# Nanobody variants against a putative phage head-tail adaptor

The target is a putative phage head-tail adaptor: MNNVLFIDPGQLTSELALEAMQPLPDGMGGYAETWSEIAMVWGRIEPVSSTQKDFGARPQPEVTHRILMCFREDISTDKRLRKAGRIFALRSVHDPDESGRYLICLAREEGR

The starting binder is a nanobody, numbered sequentially like the target: QLQLVESGGGLVQAGGSMRLSCAASGTGRIYSAGWHRQAPGKQRELVAKIGEYLTYYDDSVKGRFTISRDNTKNTVYLQMNSLKVEDTAVYYCAADVYDSDGGPYWGQGTQVTVSS

Predicted starting complex, target first:
């Protein structure tokens, strides 16, 4: 029973950019980090409660939001999601019921 | 506080057309939005949604319904053509806004009744 997750696709109402980092040479022997959009997706952004201290003796890196979306293979922690000017760095990505239909992303909003 | 107000519903004959409007009042600009409907005794279902770049339509309304938006009026529309009795429902607007956490704001709904 605990592995059954009901996700209503009608709740995926946020349009989000999926972005990948691309190092761009800066002309001085180094690289600037640039981000390019690789897809637009539908998702749902939910704030996460502060109960993450239940992760044992060491605090986990702070997660600020949970983002639900339809399954796709190119979502991983080296990507980020953007809603307008808001940036969400992905901390984990998993298929909640292993059905190949949905993903849950745990994310930290940058600048918060 | 953002409020969504649906309008444009009413009684229409099968085969007819109707346009629903969803106007946002208060603070906040619509980022993305959708229309949902609930027929008596049924669960609410997604009809269409629109973002800056994407649109989506349920298979039951493709080719008959068109979702659109006017950002200068902070308003979303649903043009419904070739209406069927099966389209009878309360239609709800749901919108996500810039600078907001969590799930969408919902309107109170507008009744659409399609008579044969």
């Amino acid at each position: 029973m605990n592995n059954v997750l009901f996700i209503d696709p009608g709740q995926l109402t946020s349009e989000l950019a999926l972005e990948a980092m691309q190092p761009l040479p800066d002309g001085m022997g180094g690289y600037a980090e640039t981000w390019s959009e690789i897809a637009m997706v539908w998702g749902r952004i939910e704030p996460v409660s502060s109960t993450q201290k239940d992760f044992g003796a060491r605090p986990q890196p702070e997660v600020t939001h949970r983002i639900l979306m339809c399954f796709r293979e190119d979502i991983s922690t080296d990507k980020r999601l953007r809603k307008a000017g808001r940036i969400f760095a992905l901390r984990s990505v998993h298929d909640p019921d292993e059905s190949g239909r949905y993903l849950i992303c745990l994310a930290r909003e940058e600048g918060r | 506080q953002l409020q969504l107000v649906e309008s444009g519903g009413g009684l229409v004959q099968a085969g007819g057309s109707m346009r629903l409007s969803c106007a946002a009042s208060g603070t906040g600009r619509i980022y993305s939005a959708g229309w949902h409907r609930q027929a008596p005794g049924k669960q609410r279902e997604l009809v269409a949604k629109i973002g800056e770049y994407l649109t989506y339509y349920d298979d039951s309304v493709k080719g008959r319904f068109t979702i659109s938006r006017d950002n200068t009026k902070n308003t979303v529309y649903l043009q419904m053509n070739s209406l069927k009795v099966e389209d009878t429902a309360v239609y709800y607007c749901a919108a996500d806004v810039y600078d907001s956490d969590g799930g969408p704001y919902w309107g109170q709904g507008t009744q659409v009744t399609v008579s044969s």

Structures and outcomes alike are computed: a prediction, not an assay, decides each verdict.

1. Q: Binder Asp101, in CDR3, rests against target Pro47 and His65, hydrogen-bonds to His65 and forms a salt bridge with Arg86, though it lies near the acidic Glu109. Would the nanobody bind better or worse after mutating Asp101 to Ser? A: Worse, by prediction. Ser101 only grazes Pro47, and binder Gly102 loses its backbone hydrogen bond with target Ile45. The carboxylate probably anchors this stretch of the loop. The starting design remains the running best.

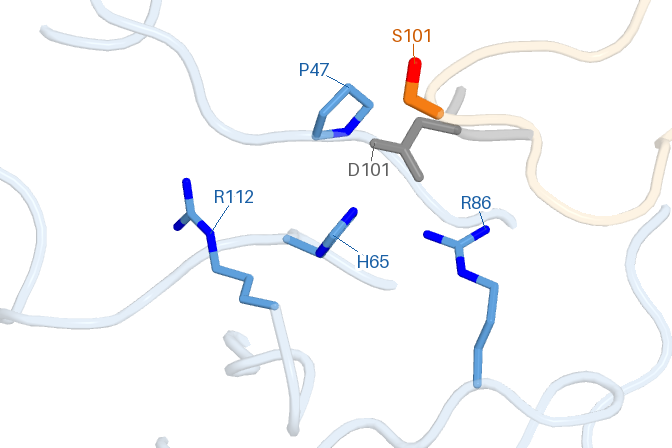
Asp101 to Ser, with the old side chain gray, the new one orange, and target Pro47, His65, Arg86 and Arg112 blue. Each close-up shows one of several predicted models, with close polar atoms joined by dashes; the description keeps to bonds found in a majority of the models.

2. Q: In CDR2, binder Tyr53 lies against target Glu15 and Met40, and its backbone hydrogen-bonds to Glu15. Will the target be bound less tightly after mutating Tyr53 to Thr? A: No, about equally tightly in the prediction. Thr53 keeps the backbone bond and trades the ring's packing for another hydrogen bond to Glu15, which may offset the loss. Tyr53 stays.

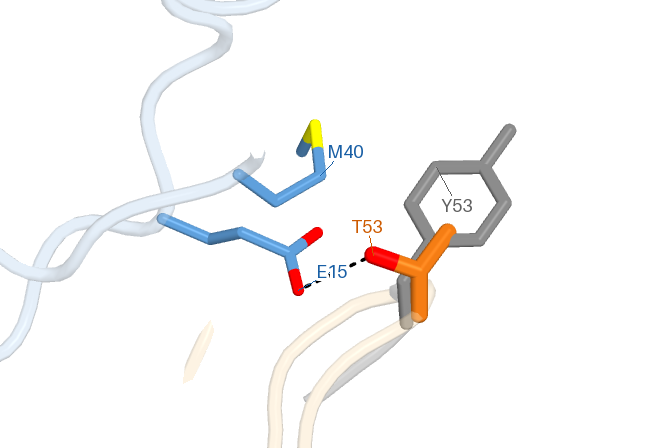
Tyr53 to Thr, beside target Glu15 and Met40.

3. Q: Binder Thr55, in CDR2, just brushes target Trp42. Is Thr55 to Tyr affinity-enhancing, affinity-reducing or neutral? A: Strongly affinity-reducing, as modelled. The variant cannot be placed reliably on the target, so its contacts offer no explanation. A large ring may not fit where the small, branched threonine sits. Thr55 is retained.

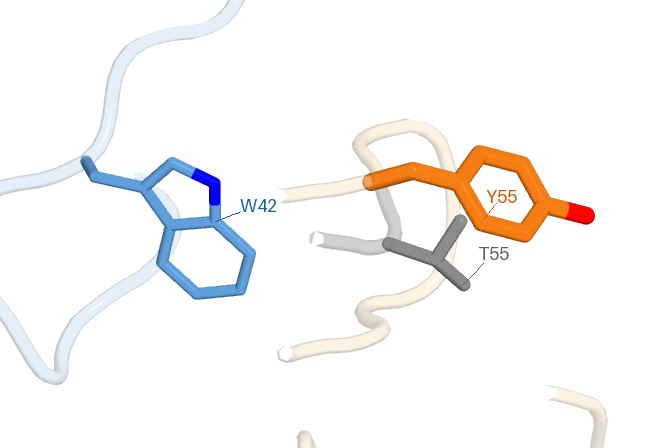
Thr55 to Tyr, beside target Trp42.

4. Q: Binder Ser100, in CDR3, makes backbone hydrogen bonds to target Lys83 and Arg86. If the budget covers only variants that improve binding, does Ser100 to Asp qualify? A: It doesn't; predicted binding goes down. Asp100 hardly reaches either basic residue, and the bond between binder Gly102 and target Ile45 disappears. Despite the complementary charge, aspartate seems to disturb the loop's backbone.

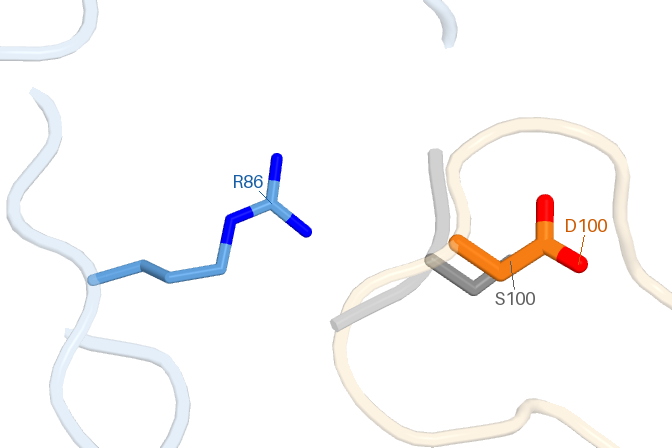
Ser100 to Asp, near target Arg86.

5. Q: In CDR2, binder Ile50 grazes target Trp42, while binder Leu54 nestles among target Glu15, Met40, Val41 and Trp42 and bonds to Glu15 through its backbone. Does combining Ile50 to Phe with Leu54 to Trp weaken or strengthen the association? A: It greatly weakens the predicted association, and neither mutation is kept. No dependable binding arrangement emerges. The larger rings plausibly crowd the patch around Trp42, but their effects cannot be separated.

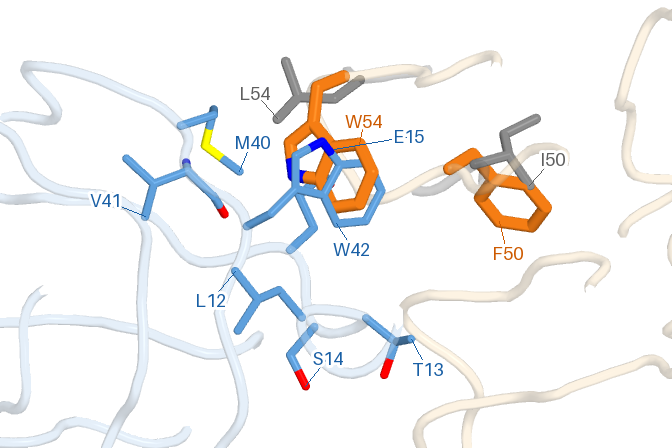
Leu54 to Trp and Ile50 to Phe, overlaid on the earlier design's pose near target Glu15, Met40, Val41 and Trp42.

6. Q: Binder Arg29, in CDR1, has no persistent contact with the target, while binder Tyr53 leans on target Glu15 and Met40. Would binding be better or worse with Arg29 to Lys plus Tyr53 to Thr? A: Neither, it is predicted to be similar. Lys29 also finds no lasting partner, and Thr53 again adds a hydrogen bond to Glu15. Comparison with step 2 suggests that exchanging basic residues at position 29 matters little. The running best is unchanged.

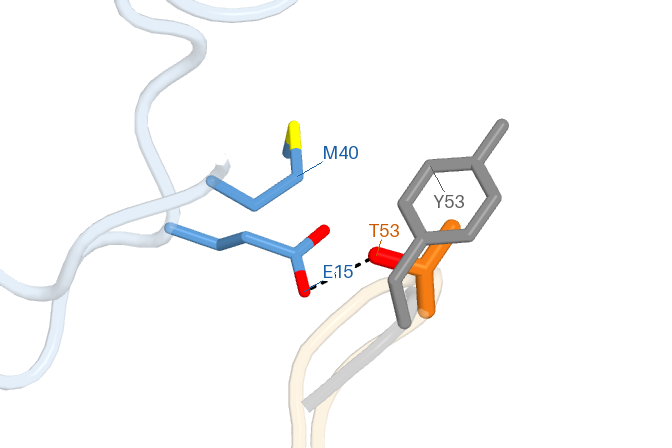
The Tyr53 to Thr mutation of this pair, with target Glu15 and Met40.

7. Q: The ring of binder Tyr53 still contacts target Glu15 and Met40. Will the target be held less tightly after mutating Tyr53 to Lys? A: No, computed binding is about equal. Lys53 preserves the backbone bond to Glu15, lies along Met40 and forms a salt bridge with target Glu37. Tyrosine, threonine and lysine fare alike, so their shared backbone bond probably matters more than the side chain. Tyr53 stays.

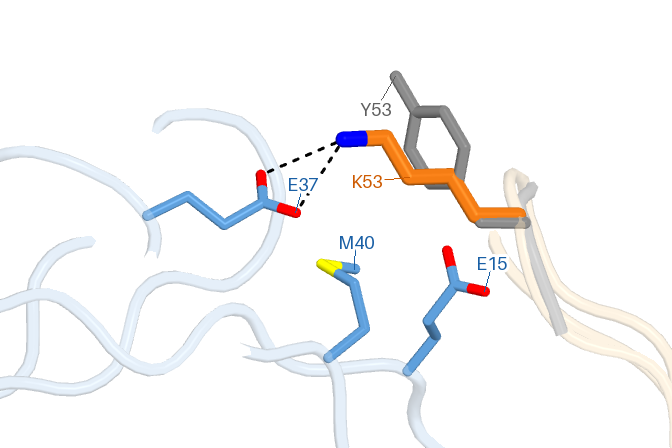
Tyr53 to Lys, with target Glu15, Glu37 and Met40.

8. Q: Binder Tyr31, in CDR1, presses against target Glu15 and Lys83 and hydrogen-bonds to the Glu15 backbone. Does Tyr31 to Lys count as affinity-enhancing, affinity-reducing or neutral? A: Affinity-reducing, by a large predicted margin. The variant has no trustworthy placement on the target. Losing the broad ring and bringing a positive charge near Lys83 could both contribute. Tyr31 is retained.

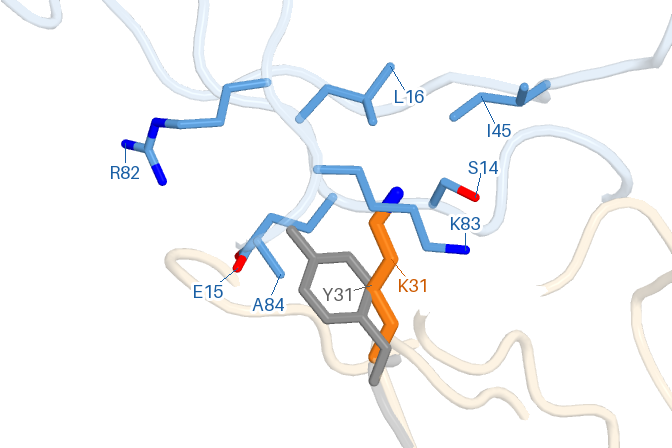
Tyr31 to Lys, overlaid on the earlier design's pose near target Ser14, Glu15, Lys83 and Ala84.

9. Q: Binder Glu52, in CDR2, makes a backbone hydrogen bond to target Glu15, with their negative charges close together. Does Glu52 to Thr merit a place in a budget reserved for improvements? A: It does; predicted binding goes up. Thr52 keeps the backbone bond, and relief of charge repulsion is the likely benefit. Elsewhere, binder Asp96 gains packing against target Ser14, while binder Ser100 loses its backbone bond to target Arg86. This variant becomes the running best.

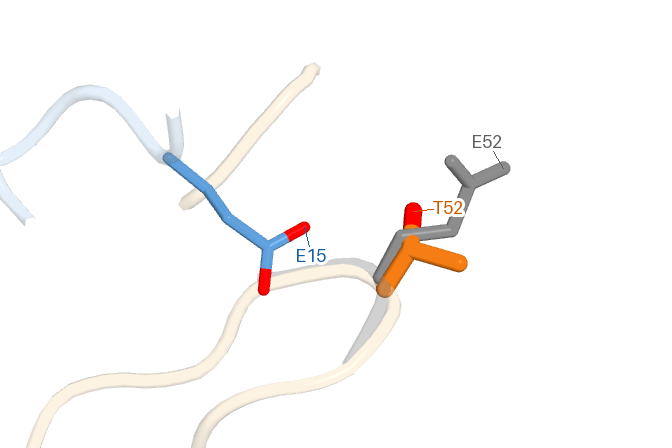
Glu52 to Thr, beside target Glu15.

10. Q: Binder Tyr56, in CDR2, makes only glancing contact with target Trp42. Does Tyr56 to Asn weaken or strengthen the association? A: It does neither in the prediction. Asn56 hydrogen-bonds to Trp42 and binder Ser32 settles against the same residue, but binder Pro104 loses its packing with target Thr13. These changes may cancel, and the mutation is not adopted at this step.

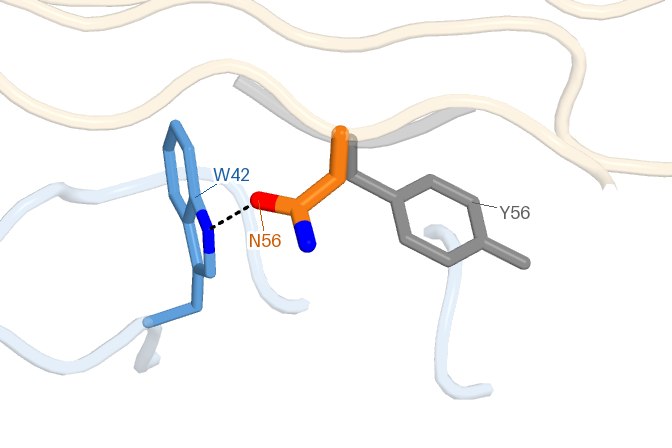
Tyr56 to Asn, beside target Trp42.

11. Q: Binder Gly103, in CDR3, hydrogen-bonds through its backbone to target Arg44. Would the nanobody bind better or worse after mutating Gly103 to Asp? A: Far worse, according to the prediction. Asp103 forms a salt bridge with Arg44, binder Ser32 gains contact with target Trp42, and binder Asp96 loses packing against target Ser14. These contacts do not explain so large a drop; perhaps this version of the loop needs glycine's flexibility. The running best stands.

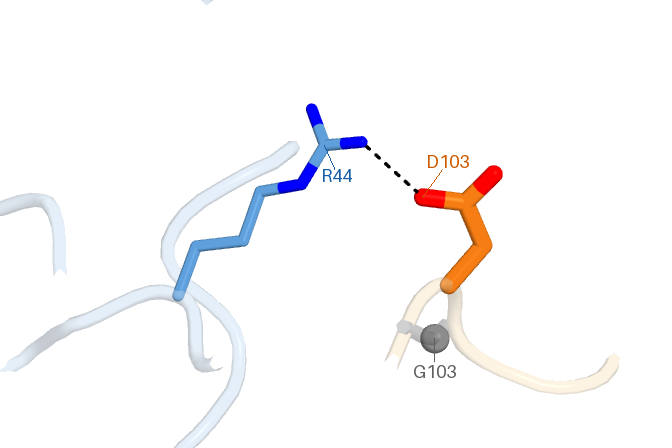
Gly103 to Asp, beside target Arg44.

12. Q: Binder Asp96, in CDR3, touches and hydrogen-bonds to target Ser14 and forms a salt bridge with target Lys83. Will the target be bound less tightly after mutating Asp96 to Ser? A: Yes, much less tightly, as computed. No reliable complex is predicted. Serine is shorter and uncharged, so it probably cannot link Ser14 and Lys83 as the carboxylate does. Asp96 stays.

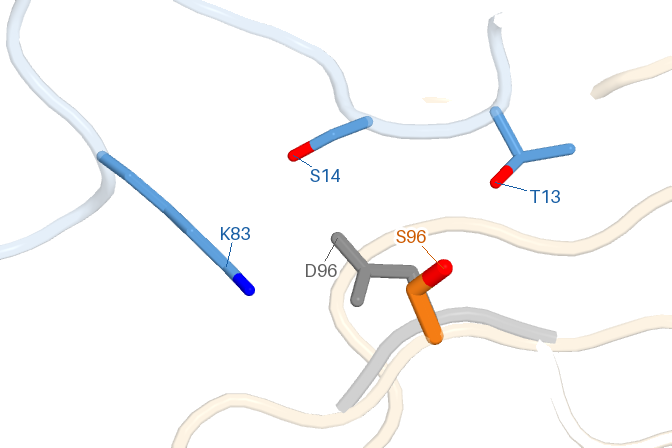
Asp96 to Ser, overlaid on the earlier design's pose with target Thr13, Ser14 and Lys83.

13. Q: Binder Tyr56 skims target Trp42, and binder Val97, in CDR3, makes a backbone hydrogen bond to target Lys83. Is Tyr56 to Asn together with Val97 to Asp affinity-enhancing, affinity-reducing or neutral? A: Affinity-enhancing in the model, and both mutations join the running best. Asn56 lies against Trp42 and hydrogen-bonds to it, while Asp97 keeps the backbone bond. Other contacts shift: binder Ser32 trades a bond to target Thr13 for packing against Ser14, and binder His36 leaves target Gly10. Since Asn56 alone is neutral in step 10, Asp97 appears necessary for the gain, alone or in partnership. Its charge may suit the nearby Lys83, although no salt bridge appears.

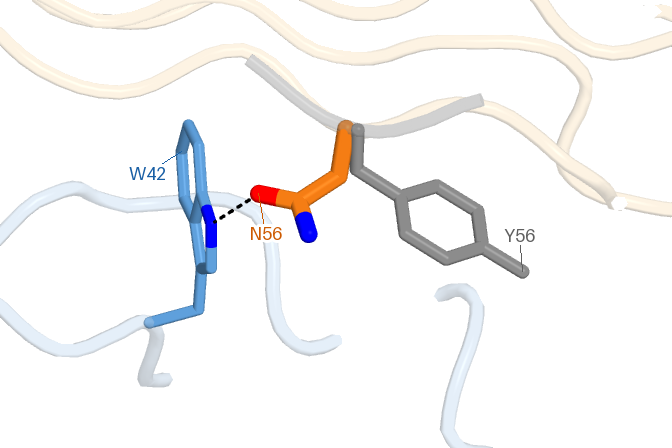
The Tyr56 to Asn mutation of this pair, with target Trp42.

14. Q: In the new running best, binder Asp101 contacts target Pro47, hydrogen-bonds to His65 and pairs with Arg86. With funds only for tighter binders, does Asp101 to Ser qualify here? A: It doesn't; predicted binding is flat. Ser101 rests on Pro47 and hydrogen-bonds to Arg86, while binder Asn56 loses its hold on target Trp42. Serine stays engaged here, unlike in step 1, possibly because Asp97 helps position the loop. Asp101 remains.

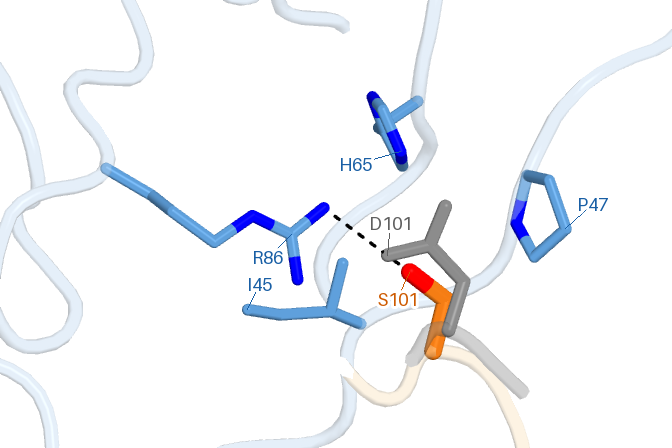
Asp101 to Ser, with target Ile45, Pro47, His65 and Arg86.

15. Q: Binder Thr52 bonds through its backbone to target Glu15, and binder Asn56 touches and hydrogen-bonds to target Trp42. Does Thr52 to Glu plus Asn56 to Tyr weaken or strengthen the association? A: It weakens the modelled association. Glu52 keeps the backbone bond but again puts a negative charge beside Glu15, and Tyr56 scarcely meets Trp42. Renewed repulsion would agree with step 9, though either mutation may contribute. Neither is kept.

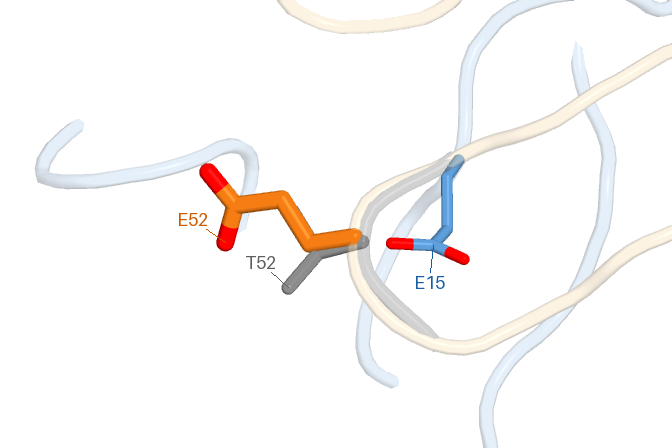
The Thr52 to Glu mutation of this pair, with target Glu15.

16. Q: Binder Asp99, in CDR3, makes a backbone hydrogen bond to target Arg86. Would binding be better or worse after mutating Asp99 to Ala? A: Neither, it is expected to be similar. Ala99 makes the same backbone bond, suggesting that the carboxylate adds little even with an arginine nearby. The running best keeps Asp99.

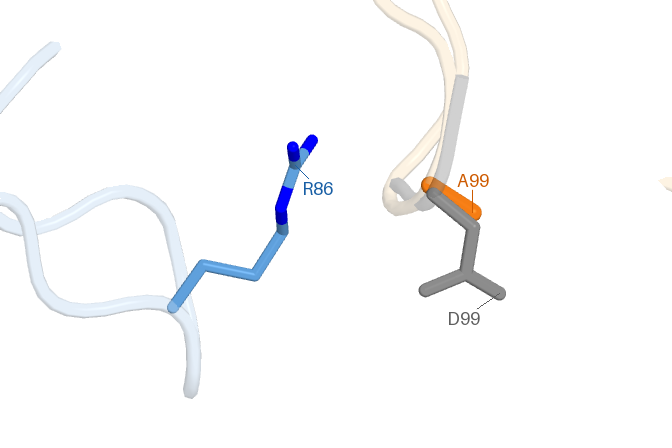
Asp99 to Ala, beside target Arg86.

17. Q: Binder Gly103 now makes only faint contact with target Arg44. Will the target be bound less tightly after mutating Gly103 to Asp in this background? A: No, more tightly by prediction, and the variant becomes the running best. Asp103 forms a salt bridge with Arg44, while binder Asn56 loses its bond and packing with target Trp42. The same bridge accompanies a large loss in step 11, and the backgrounds differ only at binder positions 56 and 97. Asn56, Asp97 or both may let the loop accommodate aspartate at less cost.

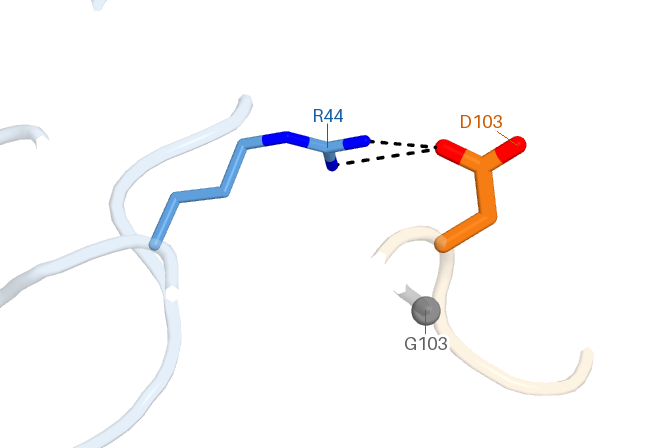
Gly103 to Asp, with target Arg44.

18. Q: Binder Gly51, in CDR2, lightly touches target Glu15 and Trp42, and binder Gly102, in CDR3, shares a backbone-to-backbone hydrogen bond with target Ile45. Is Gly51 to Ala with Gly102 to Asp affinity-enhancing, affinity-reducing or neutral? A: Sharply affinity-reducing in the prediction, so both glycines stay. Ala51 presses against Glu15 and Trp42, but Asp102 loses the backbone bond and only brushes target Arg44 and Ile45. Binder Ser32 also swaps its bond to the Glu15 backbone for one to target Thr13. Either added side chain could be pushing its loop out of place.

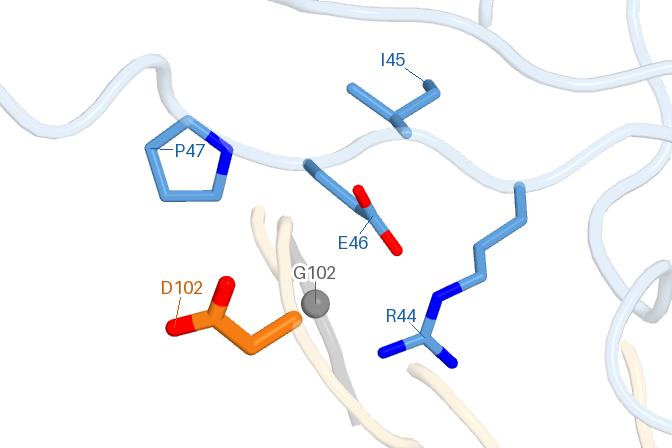
The Gly102 to Asp mutation of this pair, with target Arg44, Ile45, Glu46 and Pro47.

19. Q: In CDR3, binder Tyr98 sits against target Ala84, and binder Gly102 bonds to the backbone of target Ile45. If only improvements are worth paying for, does Tyr98 to Phe with Gly102 to Ile qualify? A: It doesn't; computed binding goes down. Phe98 preserves the Ala84 contact, whereas Ile102 gives up the backbone bond and leans on target Pro47. Position 102 is the likelier cause, given that the same bond is lost in step 18, but neither step isolates it.

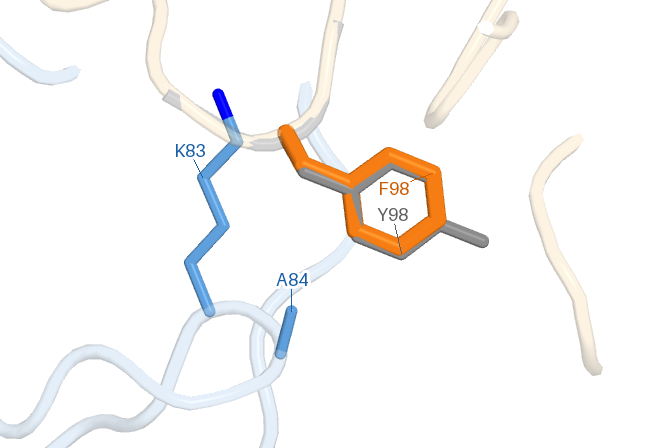
The Tyr98 to Phe mutation of this pair, with target Lys83 and Ala84.

The best design overall comes from step 17 and carries Glu52 to Thr, Tyr56 to Asn, Val97 to Asp and Gly103 to Asp. It is predicted to bind far better than the start, with a confidently modelled interface.

Its sequence is: QLQLVESGGGLVQAGGSMRLSCAASGTGRIYSAGWHRQAPGKQRELVAKIGTYLTNYDDSVKGRFTISRDNTKNTVYLQMNSLKVEDTAVYYCAADDYDSDGDPYWGQGTQVTVSS

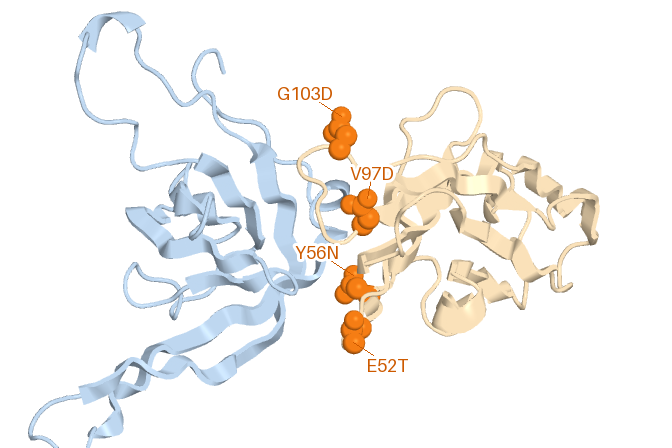
The final complex, with the target pale blue, the binder pale orange and the side chains that differ from the start as orange spheres.

The predictions favor a binder that grips the target strand around Ser14 and Glu15 with hydrogen bonds, many from the CDR2 backbone. They favor tyrosine at binder position 31, against target Glu15 and Lys83, and neutral threonine over glutamate at 52. Binder Leu54 covers target Met40, Val41 and Trp42, while binder position 53 accepts quite different side chains.

In CDR3, the predictions favor well-placed acids facing the target's basic residues: binder Asp96 with target Lys83, Asp101 with Arg86, and Asp103 with Arg44. Context matters, since Asp103 helps only in the background carrying Asn56 and Asp97, where serine can also stand in for Asp101.

The modelled results argue against lysine at binder position 31, serine at 96, aspartate at 100, tyrosine at 55, and large aromatic rings at 50 and 54 together. They also favor keeping binder Gly51 and Gly102, the latter with its backbone bond to target Ile45, although that evidence comes from paired mutations.